The target is a DUF3168 domain-containing protein from Methylobacteriaceae, and the chain shown may be only one domain of it. DUF marks a domain of unknown function.

Target sequence: MIYAGIAALLRADQQLSAVVGDRVYFLDAEQLGDYPDIIQYPSSGAPAETIEGAAPPWTRRISIECRGTTYAEAHRVGEHVLRILNNRVGLADDENIQACRVVSDVPLADDTSSIKRRVLDFRITHSPA

The binder is a 67-residue minibinder that meets the target through two helices, called helix 1 and helix 2 here.

Starting binder sequence: SSMKEIIQKIINALDRIIVFLQYQVGILKRGMKEDPEYNTPETQKKVKTLYKIIAFLFKIGRFLRSL

This is the structural model for those sequences.
């Protein structure tokens, strides 16, 4: 499963883990942790699109939301995510990443929230390992 | 060592289970938001139970990564 593969890559990095610990989540982290953290989810919305309907390799757009209590913290988490994932190829748990490229990198403006977010969208081509 | 490799395989399998459970929570919460008649005490309890299970699995994963 590509989301578990991504989580494995992110948690394996010592520099990122020093900042977010193991706080890498899928979809919703409501009860699980402190900031900073990372939430991953499908960019196109419906979770059903993350389940393969055609033969591999599959190409997906996945959002990696880097959250912090300050913009600097969210930015720093995002820099680690970019270093780990952009142009990544190879084994990620039970998945083989054939291509992974950032295609969008935006801060979400939210003047009313104490939580700051940087959303990185990756286009990922992958197949079963 | 092979012990580290075995622990890592267990951690990876645990992460697959966690992601599957988080996916199930997402389905339930979207259904509850989109259809008020689906937002019952029973479905609310299912979500809370799934969150407890996920939190426990994260604790196990955290312990395993400390080894």

The site on the target combines a greasy centre with a charged rim. Y3, A4, A7, A8 and R11 lie on a helix, V24, Y25 and F26 on a strand, and the rest on loops: M1, D22, R23, L27, D28, E30, Q31, L32, P47, A48, D93 and D94. Acidic residues outnumber basic ones. In the starting design, helix 1 places V19 against M1, Y3, A4 and F26, with D15 paired to the target's R11 and R16 to its D93. Helix 2 sets F58 on Y25 and L32, and R62 and R65 beside D22. Everything said here about structure and binding is computed; none of it has been measured in a laboratory.

The first mutant is Y51T, on helix 2. Once Y51T is introduced, the binder becomes a weaker binder, by prediction. In the starting design Y51 hydrogen-bonds to the target's D28 and rests on Q31. The model finds no trustworthy placement for the mutant, so there are no new contacts to read. Threonine is much smaller and has no ring, which probably costs it that reach. The starting design remains the best design so far.

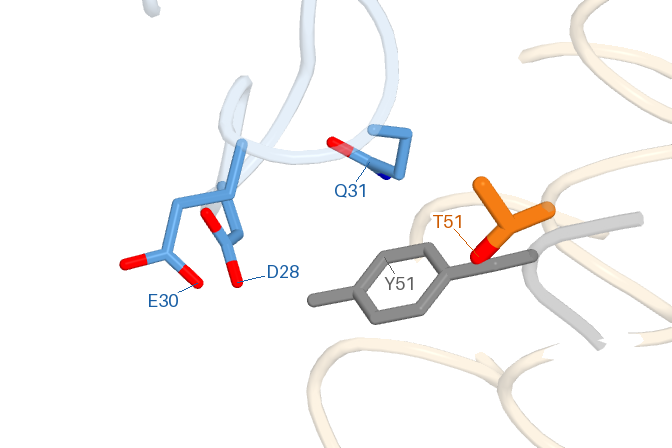
Y51T in close-up, with the old side chain in gray, the new one in orange and the target's D28, E30 and Q31 in blue. Only one of the repeated predictions is pictured each time, with dashes for its possible hydrogen bonds; some don't hold up in repeat predictions, and the text doesn't count them.

Next comes F58A, also on helix 2. Scoring F58A suggests poorer predicted binding to the target. F58 lies against the target's Y25 and L32, and alanine keeps only a stub of that side chain. The mutant's pose is again uncertain, but the likely reason is simple: a large greasy surface is gone and nothing replaces it. F58 stays.

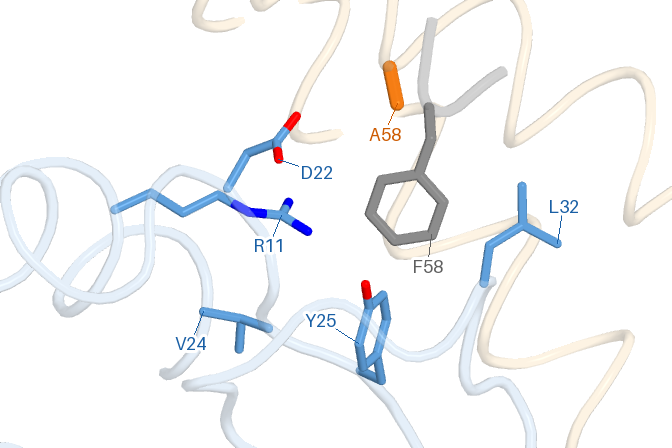
F58A beside the target's Y25 and L32, with R11, D22 and V24 also drawn.

The next replacement is K29V, on helix 1. The way I see it, K29V is a predicted loss for binding. K29 forms salt bridges with the target's D28 and E30. Valine has no charge to offer these acids, which probably explains the drop, although the model doesn't settle on a pose that would show it. The lysine is kept.

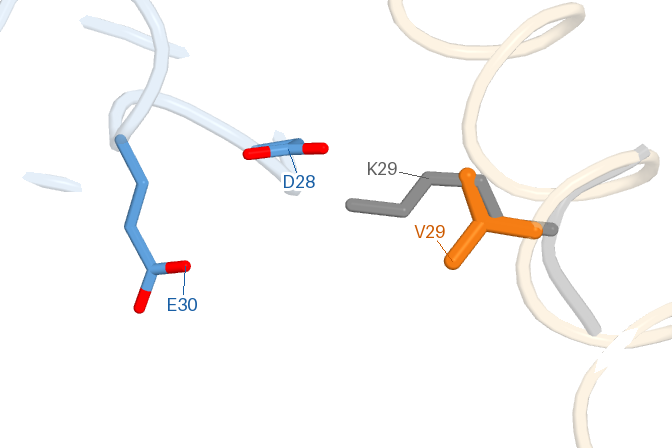
K29V near the target's D28 and E30.

F58W returns to the helix 2 position that faces Y25. If F58W is engineered into this binder, the target is predicted to find it a far tighter partner. W58 still lies on the target's Y25, and now touches E30 instead of L32. Elsewhere, K29 loses its salt bridge with E30. A plausible reading is that the larger aromatic surface more than makes up for that loss. F58W is carried forward as the best design so far.

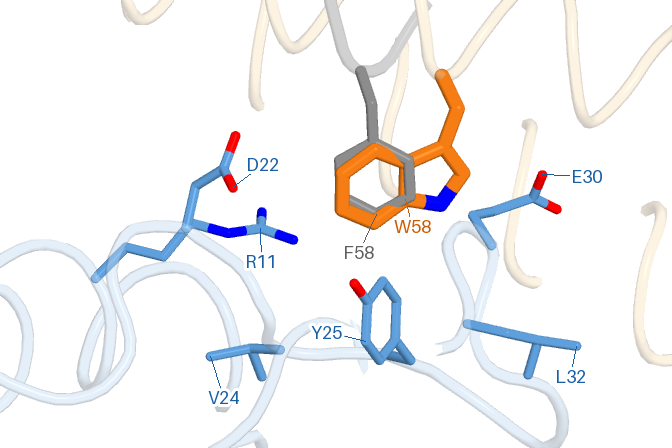
F58W against the target's Y25, E30 and L32, with R11, D22 and V24 nearby.

On helix 1, the next mutant is Y23S. What Y23S produces, where the target is concerned, is tighter predicted binding. The contacts don't explain this. Y23 packs against the target's F26, P47 and A48 and hydrogen-bonds to the backbone of A48, whereas S23 only grazes F26, L27, P47 and A48. Perhaps the bulky ring fits this spot poorly, but that is a guess. Y23S joins F58W in the best design so far.

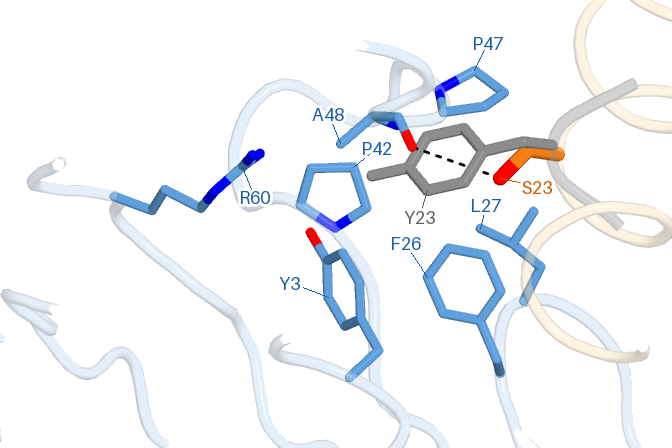
Y23S near the target's F26, L27, P47 and A48, with Y3, P42 and R60 also shown.

N39K sits in a binder loop. Our model estimated that N39K did not noticeably change binding. Neither the asparagine nor the lysine keeps a steady contact with the target, so the added positive charge probably has nothing close enough to act on. The best design so far keeps N39.

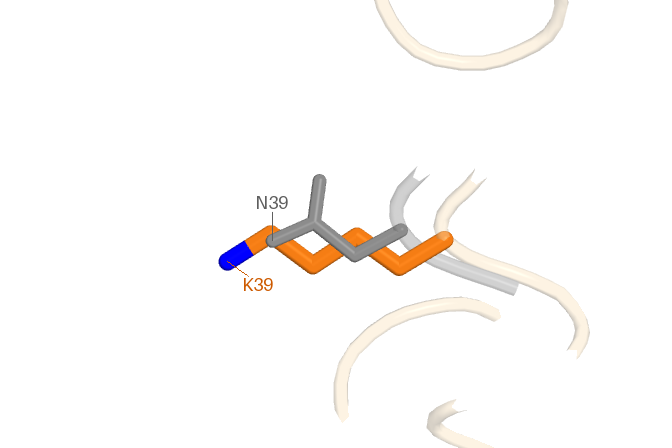
N39K in its loop, with no target residue close enough to be drawn.

The next mutant is a triple, I27A/K29H/Y51L, with the first two replacements on helix 1 and the third on helix 2. Once I27A/K29H/Y51L is introduced, the binder becomes a far weaker binder in the prediction. Beforehand, I27 grazes the target's P47, K29 lightly touches D28, and Y51 hydrogen-bonds to D28. Leucine cannot make that hydrogen bond, which may contribute, but the three changes arrive together and the pose is unreliable, so the blame can't be divided. None is kept.

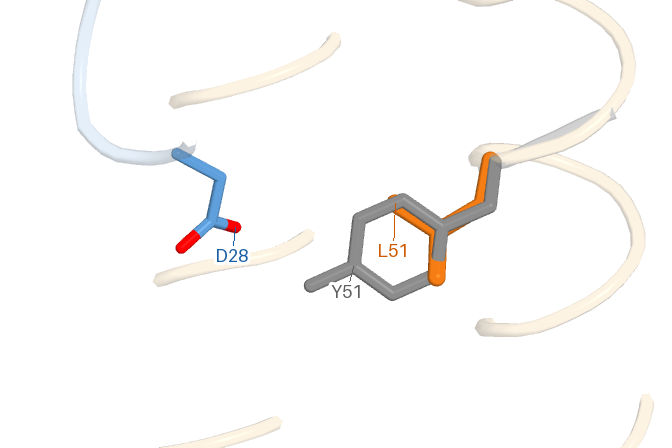
Y51L from the triple mutant, laid onto the earlier design's pose near the target's D28.

Another triple follows: R16Y/Y51F/R65E, with R16 on helix 1 and the others on helix 2. Scoring R16Y/Y51F/R65E suggests much poorer predicted binding to the target. R16 has salt bridges with the target's D93 and D94 and packs on M1 and A4. Y51 hydrogen-bonds to D28, and R65 pairs with D22 although it also sits near the like-charged R11. The mutant removes both arginines' positive charges beside acids, a likely problem, but no single replacement can be singled out. The best design so far is unchanged.

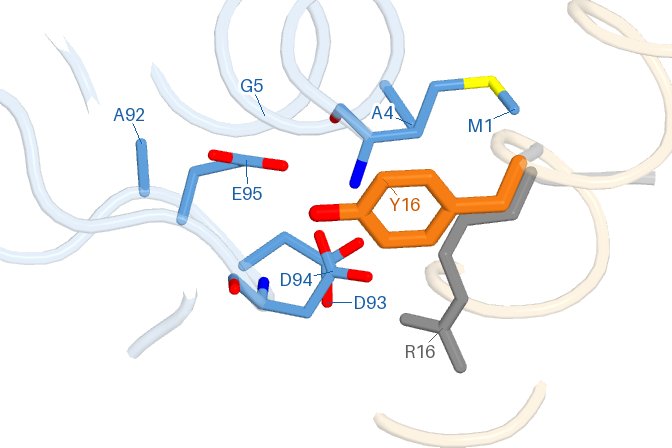
R16Y from the triple mutant, laid onto the earlier pose beside the target's M1, A4, D93 and D94, with G5, A92 and E95 nearby.

R30H is a single replacement on helix 1. The way I see it, R30H is a large predicted loss for binding. R30 hydrogen-bonds to the backbone of the target's G45, while H30 has no steady contact. S23 does settle more firmly onto F26, but that evidently doesn't compensate. The shorter histidine probably can't replace the arginine's reach. R30 stays.

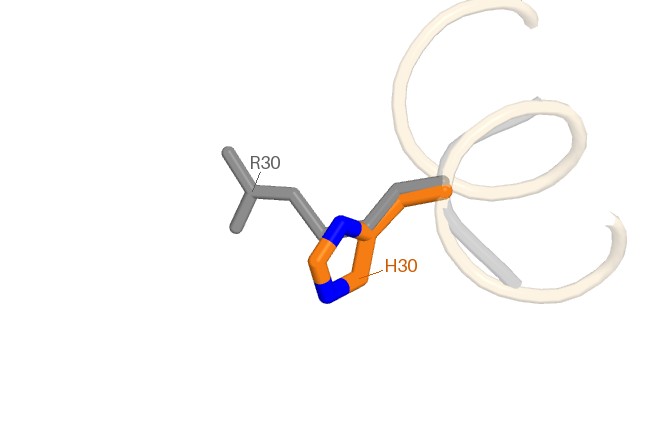
R30H, with the old binder laid onto the new pose and no target residue close enough to be drawn.

I27V trims one greasy side chain on helix 1 to a slightly smaller one. If I27V is engineered into this binder, the target is predicted to find it an essentially unchanged partner. Both the isoleucine and the valine only graze the target's P47, so such a small change in size probably has little to act on. The best design so far keeps I27.

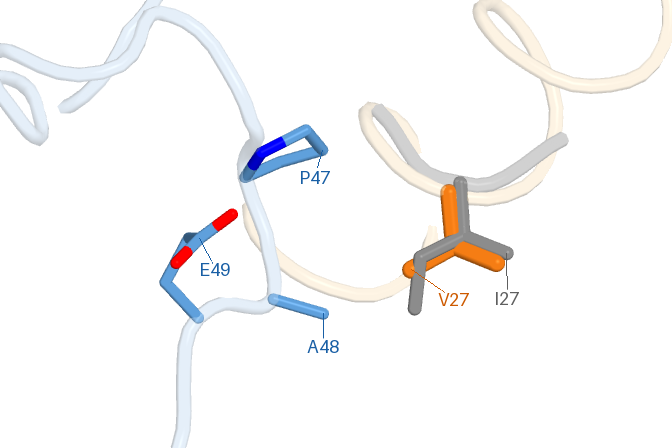
I27V near the target's P47, with A48 and E49 also drawn.

S23F puts an aromatic ring back at position 23 of helix 1. What S23F produces, where the target is concerned, is far weaker predicted binding. S23 has only light contacts with the target's F26, L27, P47 and A48, and the mutant has no dependable pose. Phenylalanine is greasy, as are its neighbours, so polarity is an unlikely culprit. Bulk is the likelier one, in line with the earlier gain on losing Y23. Serine stays.

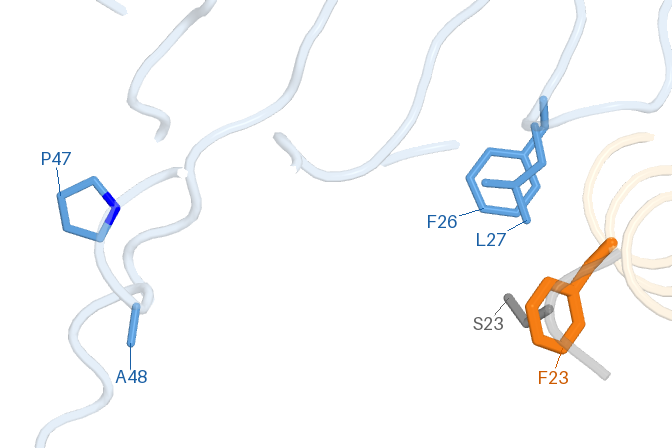
S23F beside the target's F26, L27, P47 and A48.

R16E reverses a charge on helix 1. Our model estimated that R16E greatly diminished binding. R16 pairs with the target's D93 and D94 and also packs on M1 and A4. A glutamate there would bring negative charge towards two acids, so repulsion probably replaces attraction. The model can't place the mutant with confidence, but here the charge change stands alone. R16 is retained.

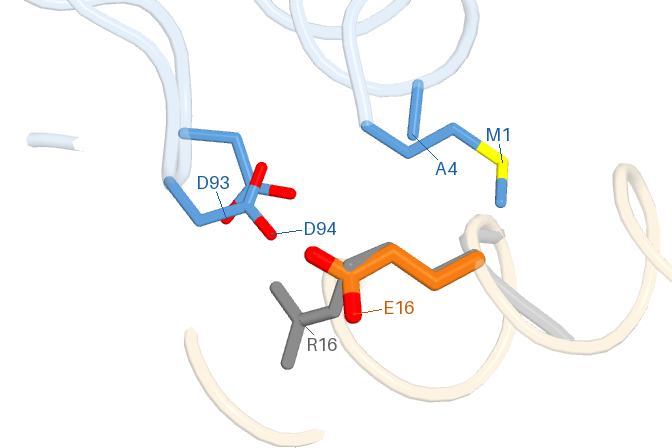
R16E laid onto the earlier design's pose, near the target's M1, A4, D93 and D94.

The next mutant is Q24M/R62K/R65H, with Q24 on helix 1 and the two arginines on helix 2. Once Q24M/R62K/R65H is introduced, the binder is predicted to become a far weaker binder. Q24 has no steady contact with the target, while R62 and R65 both form salt bridges with D22, and R65 also packs on R11 and D22. Disturbing the arginines around D22 is a reasonable suspect, but the mutant alone can't say which replacement matters. All three are dropped.

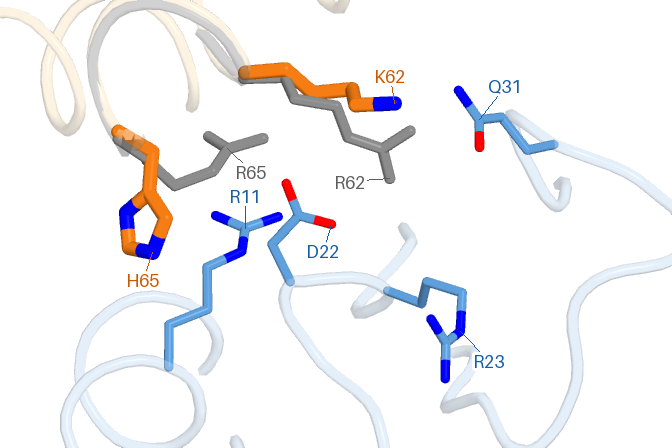
R62K and R65H from the triple mutant, laid onto the earlier pose near the target's R11, D22, R23 and Q31.

R62K is now tried by itself on helix 2. Scoring R62K suggests much poorer predicted binding to the target. So this replacement is harmful even without its former companions. R62 forms a salt bridge with the target's D22, and lysine keeps the positive charge, so charge alone can't account for the loss. The arginine's larger, flatter charged group may matter, but with no confident pose the contacts don't settle it. R62 stays.

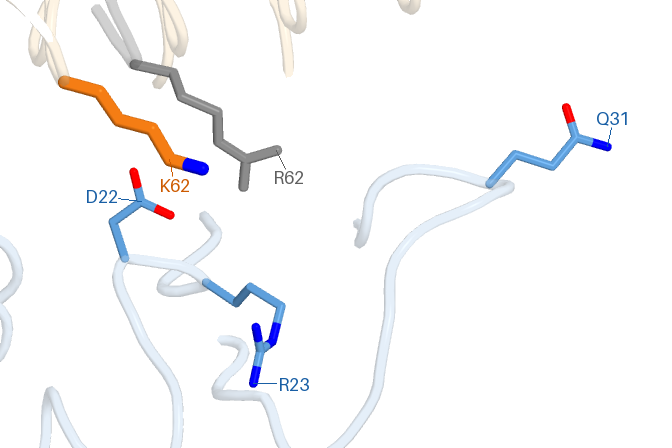
R62K near the target's D22, R23 and Q31.

Q24L replaces a polar side chain on helix 1 with a greasy one. The way I see it, Q24L is a large predicted loss for binding. The contacts give no explanation, since Q24 has no steady contact with the target and the mutant's pose is unreliable. The effect may come through the binder itself, but nothing here shows that. Q24 remains.

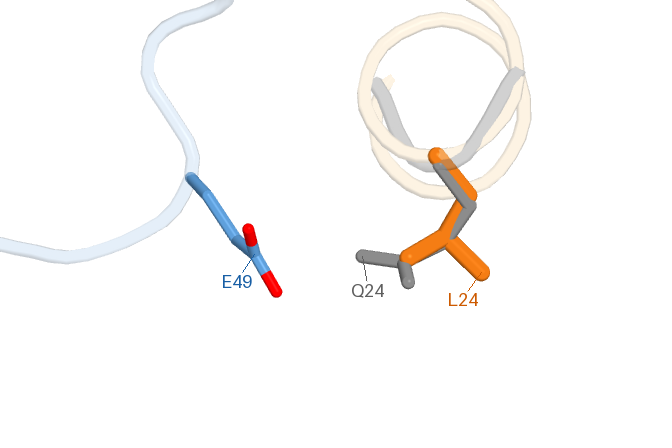
Q24L laid onto the earlier design's pose, with the target's E49 drawn.

N12Y enlarges a side chain on helix 1. If N12Y is engineered into this binder, the target is predicted to find it a much looser partner. N12 hydrogen-bonds to the target's D93 and packs on it. Y12 still packs on D93 and adds A8, but the hydrogen bond is gone. More contact surface evidently doesn't help here; the lost bond, the extra bulk or both may be to blame. N12 is kept.

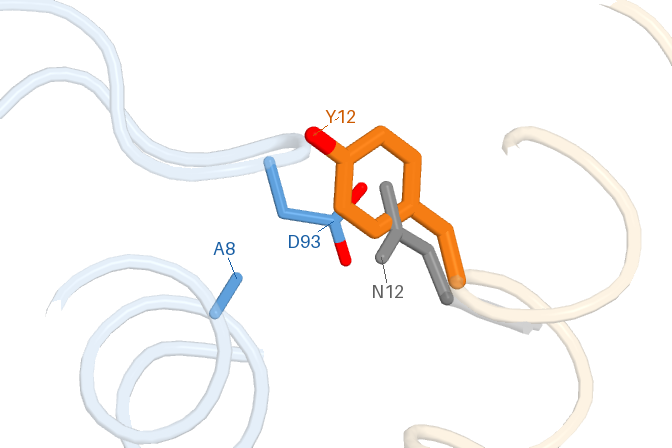
N12Y beside the target's A8 and D93.

Y51E brings an acid to helix 2. What Y51E produces, where the target is concerned, is far weaker predicted binding. Y51 hydrogen-bonds to the target's D28, and the mutant has no reliable pose. Glutamate carries the same negative charge as D28 and nearby E30, so repulsion is the likely trouble. The best design so far still has Y51.

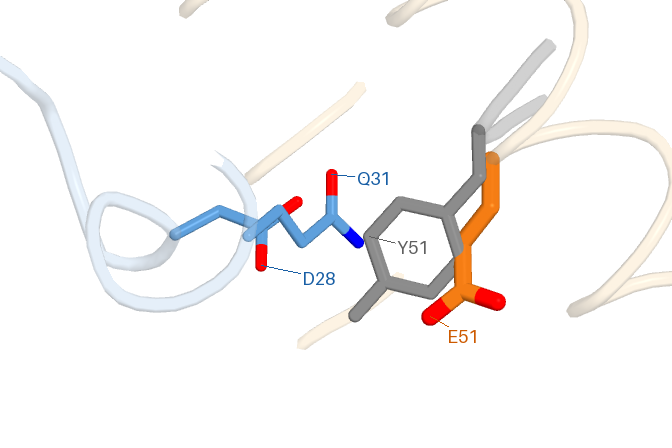
Y51E near the target's D28 and Q31.

V19I/I27W/R30D changes three positions on helix 1. Our model estimated that V19I/I27W/R30D greatly diminished binding. V19 packs on the target's M1, Y3 and F26, I27 grazes P47, and R30 hydrogen-bonds to the backbone of G45. The mutant adds bulk at two positions and turns a positive charge negative at the third. Any of these could hurt, and without a confident pose they can't be separated. The best design so far stands.

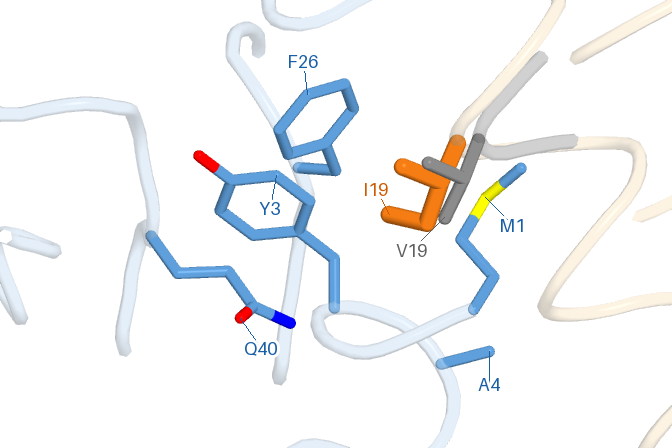
V19I from the triple mutant, laid onto the earlier pose near the target's M1, Y3, A4 and F26, with Q40 also drawn.

The last mutant is S23M/R30L/Y51K, with the first two replacements on helix 1 and the third on helix 2. Once S23M/R30L/Y51K is introduced, the binder becomes a tighter binder, by prediction. M23 packs on the target's Y3, F26 and A48, where S23 barely made contact. L30 gives up the hydrogen bond to G45 but packs on P47. K51 trades the hydrogen bond to D28 for a salt bridge with E30, while W58 loses its contact with D22. Greasy side chains on greasy neighbours and a positive charge beside an acid are sensible matches, though the gain belongs to the group. All three are carried forward.

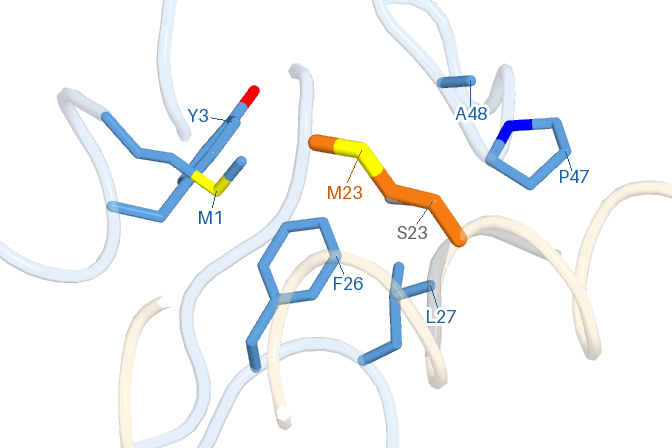
S23M from the triple mutant, beside the target's Y3, F26, L27, P47 and A48, with M1 also drawn.

This last mutant is the overall best, predicted to bind far better than the starting design. It carries Y23M, R30L, Y51K and F58W relative to the start.

Final binder sequence: SSMKEIIQKIINALDRIIVFLQMQVGILKLGMKEDPEYNTPETQKKVKTLKKIIAFLWKIGRFLRSL

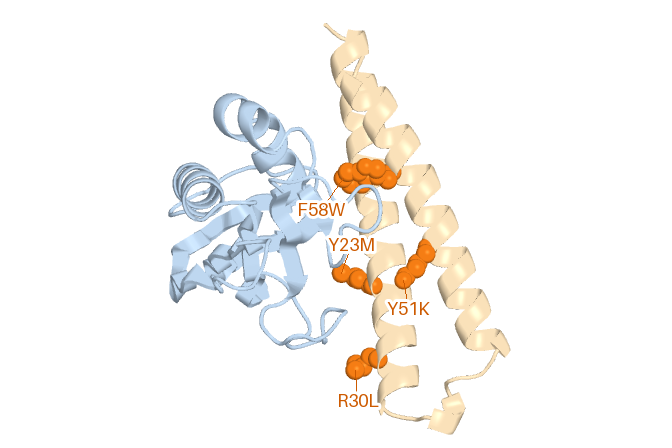
The whole final complex, with the target in pale blue, the binder in pale orange and the side chains that differ from the start as orange spheres.

The predictions favor a binder that matches both the greasy centre and the acidic rim. Position 58 wants a large aromatic side chain against Y25: tryptophan does better than phenylalanine, and alanine does worse. V19 covers M1, Y3 and F26, and its only replacement, isoleucine, fails in company, so valine is simply the safe choice. Position 23 seems to dislike aromatic rings; serine outdoes both tyrosine and phenylalanine, and methionine is promising but tested only within a group.

Along the rim, R16 should stay positive beside D93 and D94. R62 should stay an arginine beside D22, since even lysine is predicted to be much worse. R65 also pairs with D22, but its replacements fail only in groups, so its own share is unknown. N12 is best left small and polar next to D93. D15 pairs with R11 throughout and is never varied.

At position 51, threonine and glutamate both lose to tyrosine, while lysine, which can pair with E30, appears in the winning group. At position 30, histidine is a poor substitute for arginine, and leucine on P47 looks workable in that same group. K29 is better than valine in the starting design, though its contacts weaken later. Positions 27 and 39 tolerate the mild single changes tried, whereas Q24 should be left alone even though its contacts don't say why. Above all, avoid placing negative charge near the target's acids, trimming the aromatic at 58, or assuming that more bulk means better binding.